Mutating a nanobody against an Rrf2 family regulator

The target is an Rrf2 family transcriptional regulator from Planctomycetota.

Target sequence: MLLSTGCHYAVAALVRVVHTAEPGRFCLVKDIVGPLDVPRDYLRKLLQQLVRAGVLASAKGRGGGFALNRLAGQITLRHIAEAIDGPDRAYRCMYGSSRCDASHPCNLLPAWAAVRRQMDDLLDRTTLADLATVVRF

Starting nanobody, numbered sequentially rather than by an antibody scheme: QVQLQESGGGLVQAGGSLRLSCAASAAWSDIIEIGWYRQAPGKERAAAAAAFNNGGTWAADSVKGRFTISRDNAKNTVYLQMNSLKPEDTAVYYCAALVNLDEVRLYWGQGTQVTVSS

Predicted starting complex, target first:
């Protein structure tokens, strides 16, 4: 799988935030984690990474939690992956390199270059709005 | 089916103001978020401003301080007040709403042209 486990759960958590959003409320971690098979503290860490990236807003205290801080149609799968794993880490290179630029040996394999172009298109074109429309967690 | 009706676009001189409106057929309790995207000539559509059902708002850095989003719950209408307009704000502005009824779905308006002349 090209996306990290953390990125996978971050996507699932964001889809939950969209589906459980209610007027005047932030989503509590318990309301996000319920159907997800992941420890609460791990999910809270992912949610905080999404807050640091500007994808979510958080509020503390009674009635606090997490809510969207961007339009779901502007949040790409690449934005989510990079919020969790860091820049240029949306997927791993076949040779284990942290950089896959034009001079990298994997670009000399035409079939792999074609696969990478399709993955970049997926990452840059798929939004949280798309995912929340077709997937439920 | 949710319908979004935009209005308020037009031609304005630099430094001027416009107010866009987007009337939604869905109740606010069903709207997760509603906001404005814009597409300038030769560019990809980009988010400009948003209102979320928890009361929060967001604006892109390029318009922050100049554009203010607000809503009238009684009319199911969201407004984008655009002040200190610049020629680079010239774009087609689209209202978009993410609505949760039987399923979550993103709805788009038809777009309204904003042209800022120097």
């Amino acid at each position: 799988m090209l996306l990290s486990t953390g990125c996978h759960y971050a996507v699932a958590a964001l889809v939950r935030v969209v589906h459980t959003a209610e007027p005047g409320r932030f989503c509590l971690v318990k309301d996000i984690v319920g159907p997800l098979d992941v420890p609460r503290d791990y999910l809270r860490k992912l949610l905080q990474q999404l807050v640091r990236a500007g994808v979510l807003a958080s509020a503390k205290g009674r009635g606090g939690g997490f809510a969207l801080n961007r339009l779901a149609g502007q949040i790409t799968l690449r934005h989510i992956a990079e919020a969790i794993d860091g820049p240029d880490r949306a997927y791993r290179c076949m040779y284990g390199s942290s950089r896959c630029d034009a001079s990298h040996p994997c670009n000399l394999l035409p079939a792999w270059a074609a696969v990478r172009r399709q993955m970049d298109d997926l990452l840059d074109r798929t939004t949280l709005a798309d995912l929340a429309t077709v997937v439920r967690f | 089916q949710v319908q979004l009706q935009e209005s308020g676009g037009g031609l304005v001189q630099a430094g001027g103001s416009l107010r866009l409106s987007c009337a939604a057929s869905a109740a606010w309790s069903d709207i997760i978020e509603i906001g404005w995207y814009r597409q300038a000539p030769g560019k990809e559509r980009a988010a400009a401003a948003a209102a979320f059902n928890n009361g929060g708002t967001w604006a892109a850095d390029s318009v922050k301080g100049r554009f203010t989003i607000s809503r009238d719950n009684a009319k199911n209408t969201v407004y984008l007040q655009m002040n200190s307009l610049k020629p680079e704000d010239t774009a087609v502005y689209y209202c978009a709403a993410l609505v949760n009824l039987d399923e979550v779905r993103l709805y788009w308006g038809q777009g309204t042209q904003v042209t800022v002349s120097s």

All structures and effects on binding described here are computational predictions, not measurements.

1. With F52→Y/N100→K, binding is expected to decrease sharply relative to the starting design, our first parent. In the parent, F52 of CDR2 rests against target L68, N69 and R70, while N100 of CDR3 hydrogen-bonds to the backbone of target H19. The variant cannot be placed reliably on the target, so neither the added hydroxyl nor the lysine can be singled out.

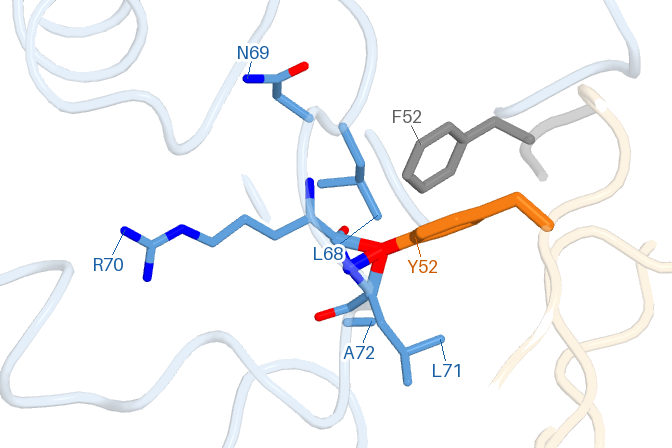
F52→Y beside target L68 to A72, with the old side chain gray, the new one orange and target residues blue. Dashes in these pictures mark polar contacts in a single prediction; some don't hold up in repeat predictions, and the text doesn't count them.

2. The predicted effect of E33→S/N54→R on binding is a large reduction. E33, in CDR1, lies against target L71 and A72 and hydrogen-bonds to the A72 backbone, whereas N54 in CDR2 only grazes target G24, R25, F26 and A67. No convincing binding mode emerges. Serine may be too short to keep the hydrogen bond, though the bulky arginine could also contribute.

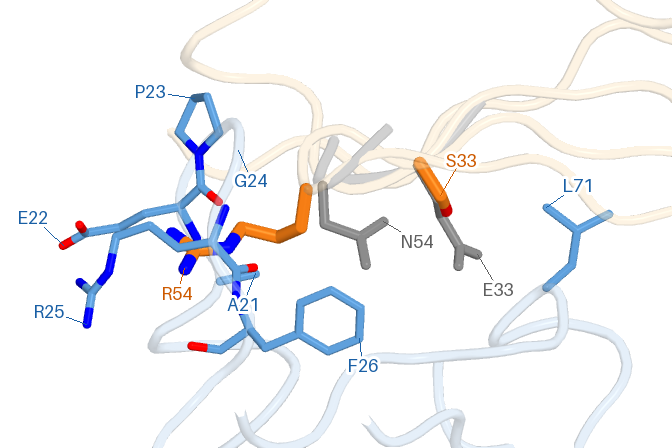
E33→S/N54→R overlaid on the parent's pose, with target A21 to F26 and L71.

3. The E33→L/W58→Y mutations are predicted to compromise affinity severely. Leucine has no side-chain oxygen to accept a hydrogen bond from target A72, and tyrosine offers a smaller ring where W58 of CDR2 covers target R70 and Q74. Either could matter, but the variant's position is too uncertain to tell.

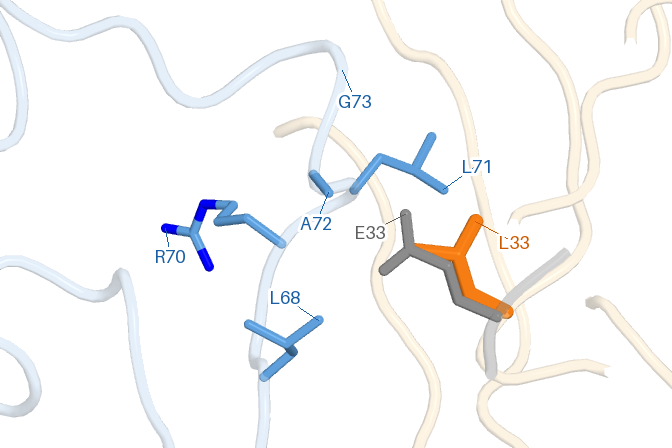
E33→L overlaid on the parent's pose, near target L68 and R70 to G73.

4. Given G35→A/L106→K, modelled binding drops steeply. G35 in CDR1 only brushes target L71, and L106 in CDR3 is similarly peripheral to target A129 and T133. Such light contacts do not explain the result, and the variant yields no dependable complex to inspect.

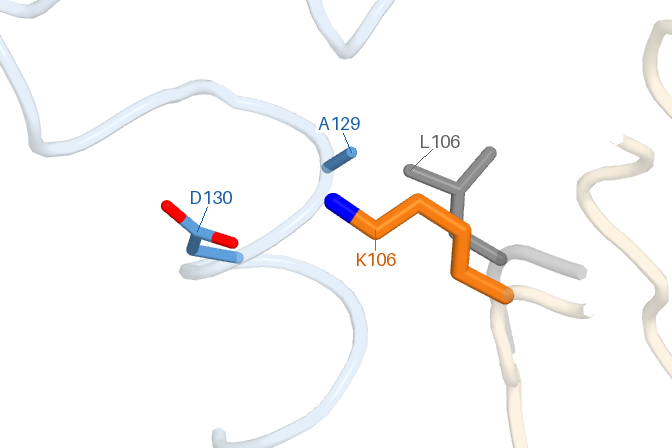
L106→K with target A129 and D130.

5. For E33→K/N53→D, binding is expected to fall far below the parent's. N53 in CDR2 normally touches target P23 and makes a main-chain hydrogen bond with the backbone of target G24. The variant has no well-defined placement. I suspect the lysine, which puts a donor where the backbone of target A72 meets an acceptor, but the new aspartate may share the blame.

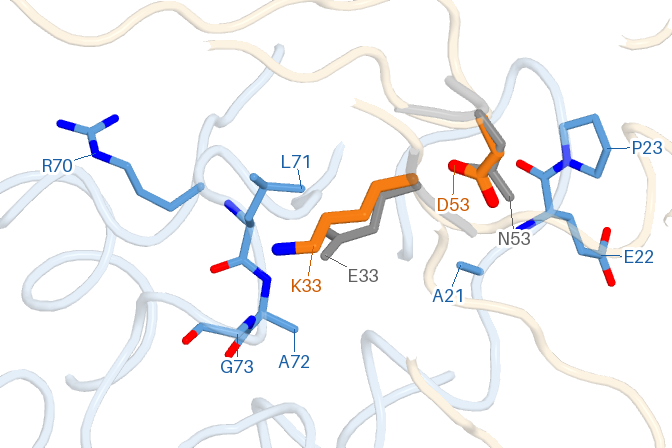
E33→K/N53→D overlaid on the parent's pose, with target A21 to P23 and R70 to G73.

6. Judged against the parent, the computed effect of E33→K/V104→F is a large loss of binding. Position 33 again loses its carboxylate, and phenylalanine may crowd the spot where V104 of CDR3 nestles against target V18, H19 and A132. Without a trustworthy model of the complex, both explanations remain inferences.

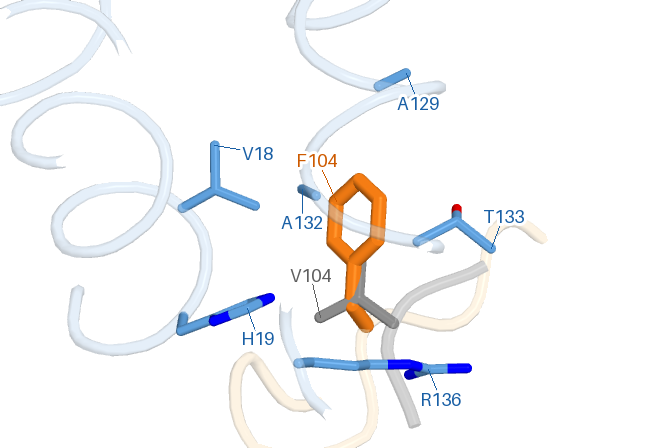
V104→F among target V18, H19, A129, A132, T133 and R136.

7. The A50→L/N54→T pair greatly weakens predicted affinity. A50 in CDR2 already reaches target L71 with just a methyl group, so there may be no room for leucine. Threonine adds a branch at binder position 54, where contact is marginal. The variant does not dock convincingly, and the two effects cannot be separated.

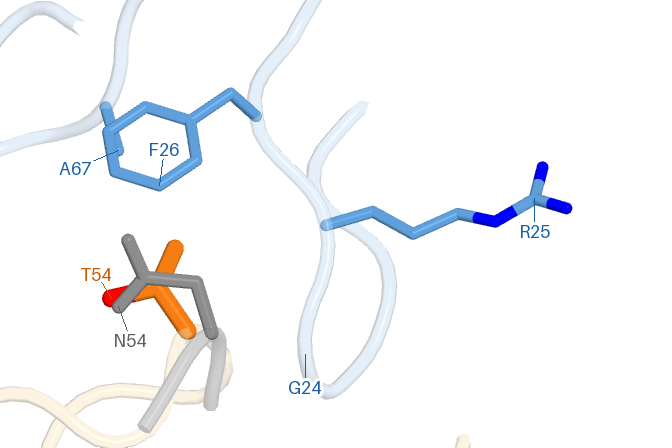
N54→T beside target G24, R25, F26 and A67.

8. With N100→R/R105→I, both in CDR3, predicted binding rises. Where N100 bonds only to the backbone of target H19, R100 hydrogen-bonds to the backbones of target V18, H19 and A21, lies against H19 and forms a salt bridge with target E22. A guanidinium group suits this helix end, with its free carbonyls and nearby acid. Binder position 105 skims target T133 before and after, while binder L106 now settles against target A129. The contacts point to R100, although it is not tested alone. Both mutations pass into the new parent.

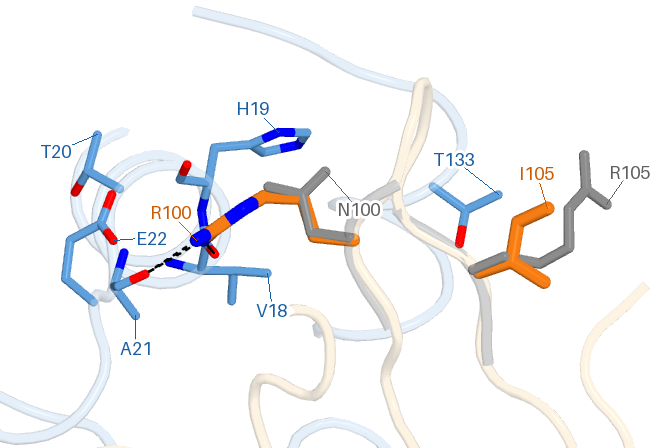
N100→R/R105→I with target V18 to E22 and T133.

9. Once E33→D/N53→V is added, binding is expected to increase over that parent. The shorter D33 gives up packing against target A72 but keeps the hydrogen bond to its backbone and the contact with target L71. V53 retains the main-chain bond to target G24 and extends its packing from target P23 to A21 and E22 as well. Elsewhere, framework Y37 gains a hydrogen bond to the backbone of target Q74, and L98 in CDR3 comes against target V18 and A129. The pair may let the nanobody seat more closely, and this variant becomes the parent.

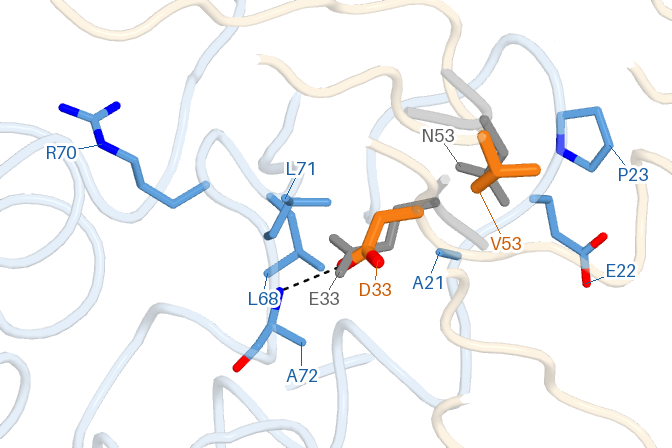
E33→D/N53→V with target A21 to P23, L68 and R70 to A72.

10. The modelled effect of D33→I/V104→I is a large reduction in binding. Isoleucine cannot replace the hydrogen bond from D33 to target A72. Binder V104, whose backbone bonds to target T133 in this parent, may also fit too snugly against target V18, H19 and A132 to take another carbon. The new contacts cannot be assigned with confidence.

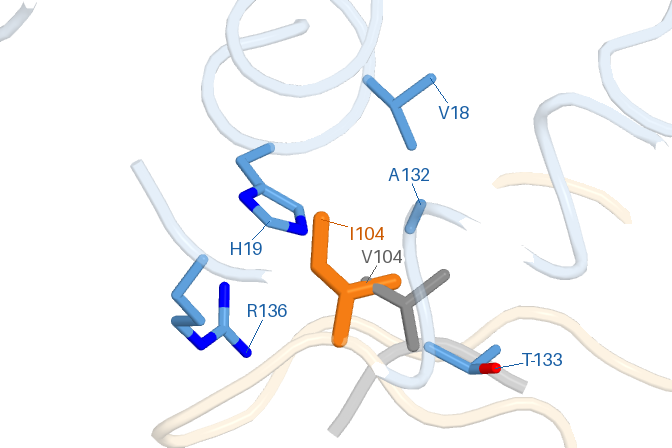
V104→I among target V18, H19, A132, T133 and R136.

11. The I32→L/F52→G mutations are predicted to cost a great deal of affinity. Leucine reshapes the CDR1 side chain that meets target V18 and A21, and glycine removes the entire ring lying along target L68 to R70. Losing the ring seems the harsher change, but there is no reliable bound structure to confirm it.

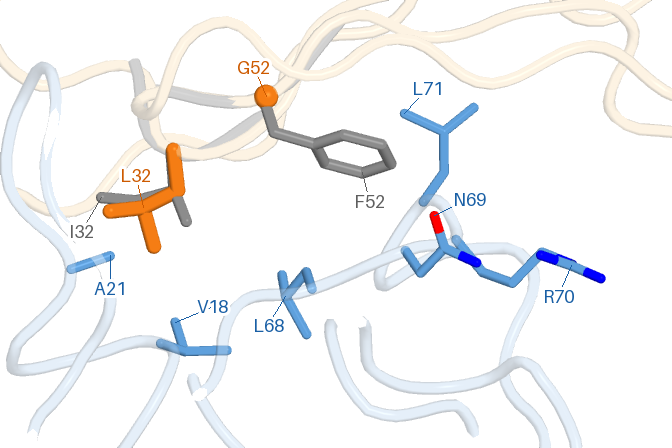
I32→L/F52→G overlaid on the parent's pose, with target V18, A21 and L68 to L71.

12. Given V53→I/W58→F, computed binding stays about level. I53 keeps the valine's contacts with target A21 to G24, and F58 covers target R70 and Q74 as tryptophan does, although binder L98 loses touch with target V18. Both sites appear to tolerate these conservative changes. With no clear gain, the parent is retained.

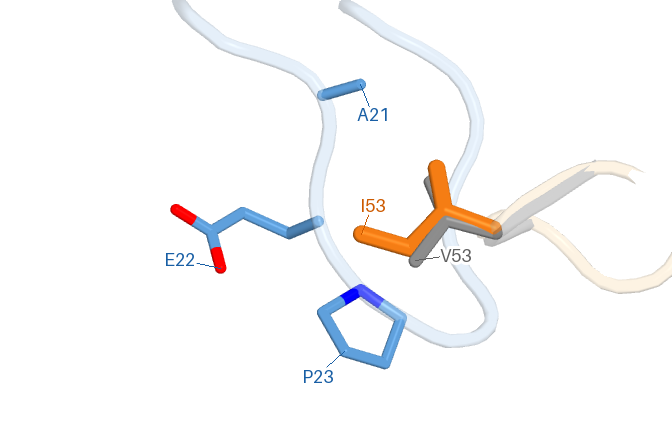
V53→I beside target A21, E22 and P23.

13. With L98→I/D102→T in CDR3, binding is expected to decrease markedly. In the parent, L98 bridges target V18 and A129, while D102 hardly reaches target R136. Neither replacement holds a consistent target contact, and binder L106 comes away from target A129. Branching closer to the backbone at position 98 may spoil this hydrophobic fit, though an effect of T102 on the loop is also possible.

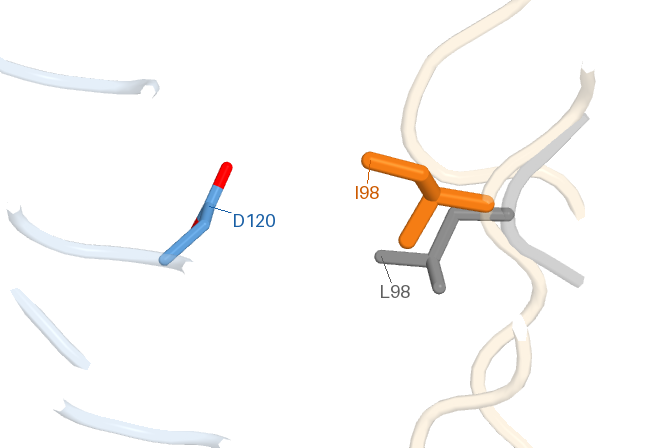
L98→I with target D120, the parent overlaid on the variant's pose.

14. The predicted result of F52→L/L98→E is a severe reduction in binding. Leucine lacks the flat face that F52 presents to target L68 to R70, and glutamate brings a charge to the nonpolar patch at target V18 and A129. Both are plausible liabilities, and no credible docking arrangement is found.

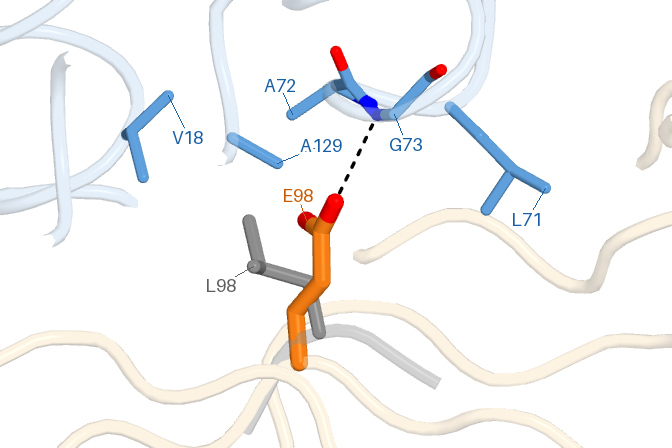
L98→E with target V18, L71 to G73 and A129.

15. The F52→Y/N54→S pair strongly compromises modelled affinity. Y52 keeps the ring's contacts and even adds hydrogen bonds to the backbones of target N69, R70 and L71. However, N54 rests on target A67 in this parent, and S54 only brushes it. Binder Y37 also loses its bond to target Q74, while binder L98 and L106 lose their packing on target V18 and A129, respectively. Satisfying the hydroxyl may shift the nanobody at the expense of distant contacts, though the serine's share is unknown.

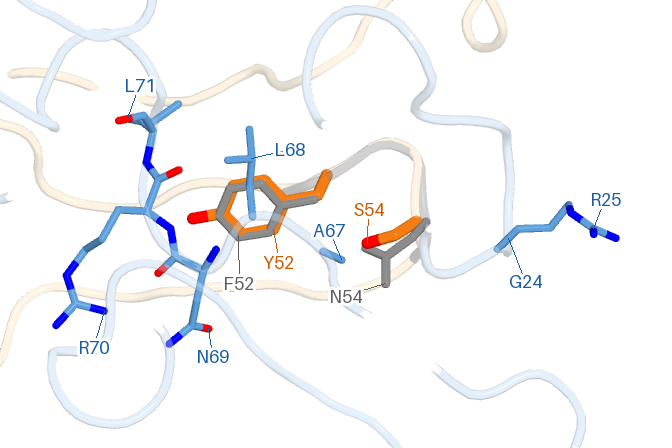
F52→Y/N54→S with target G24, R25 and A67 to L71.

16. With G35→I/A50→G, predicted binding drops heavily. Both binder positions face target L71, G35 loosely and A50 directly. The variant adds bulk at one and strips the methyl from the other, and it has no secure placement. Isoleucine may crowd target L71, or glycine may leave it unsupported.

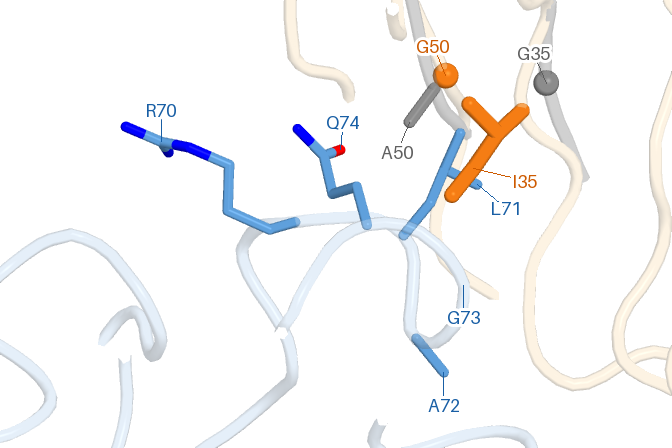
G35→I/A50→G overlaid on the parent's pose, with target R70 to Q74.

17. For D33→T/F52→P, binding is expected to be far weaker than the parent's. Threonine removes the carboxylate that engages the backbone of target A72. Proline removes the aromatic contact with target L68 to R70 and may distort CDR2. The modelled complex is too uncertain to show which matters more.

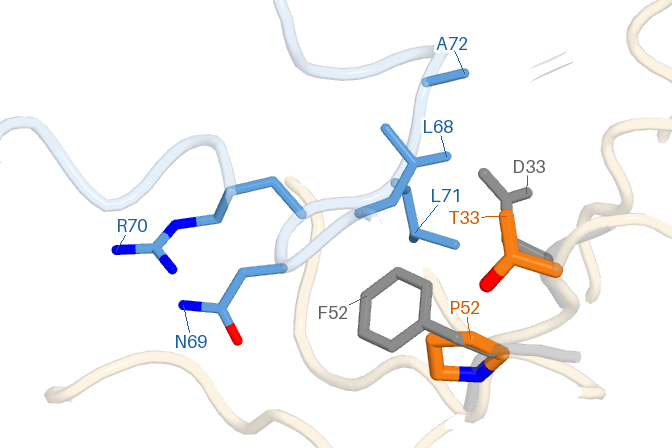
D33→T/F52→P overlaid on the parent's pose, with target L68 to A72.

The best design is variant 9, which carries E33→D/N53→V/N100→R/R105→I. Its interface is modelled with confidence, and it is predicted to bind far better than the starting nanobody.

Final sequence: QVQLQESGGGLVQAGGSLRLSCAASAAWSDIIDIGWYRQAPGKERAAAAAAFVNGGTWAADSVKGRFTISRDNAKNTVYLQMNSLKPEDTAVYYCAALVRLDEVILYWGQGTQVTVSS

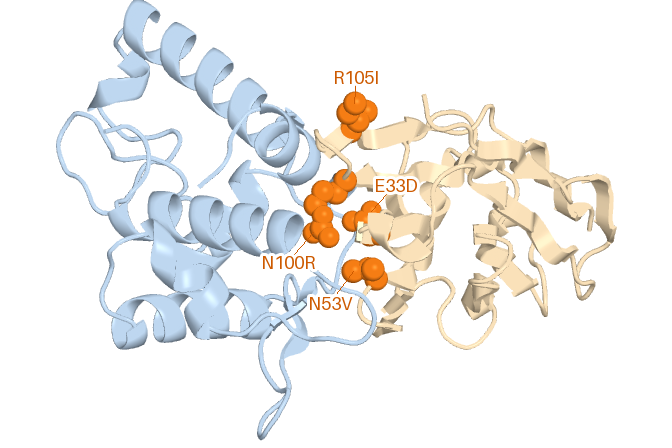
The final complex, with the target pale blue, the nanobody pale orange and side chains that differ from the start as orange spheres.

Since every variant changes two residues, preferences at single positions are inferences. Along target L68 to Q74, the predictions favor a carboxylate at binder position 33 to accept a hydrogen bond from the target A72 backbone, phenylalanine at 52, and tryptophan or phenylalanine at 58. Small G35 and A50 in the binder appear to leave room for target L71, while framework Y37 and A47 complete this side of the interface.

Along target V18 to G24, they favor arginine at binder position 100, reaching both the backbone carbonyls and target E22, and valine or isoleucine at binder position 53 with its main-chain bond intact. Binder I32, L98, V104 and L106 supply aliphatic packing across target V18, H19, A21, A129 and A132.

The predictions argue against losing the acid at binder position 33, replacing F52 even with tyrosine, enlarging positions 35, 50 or 104, and introducing charge at 98 or 106. Even swaps between leucine and isoleucine at 32 and 98 occur in much poorer variants. Overall, they favor new hydrogen bonds when the surrounding hydrophobic packing is preserved.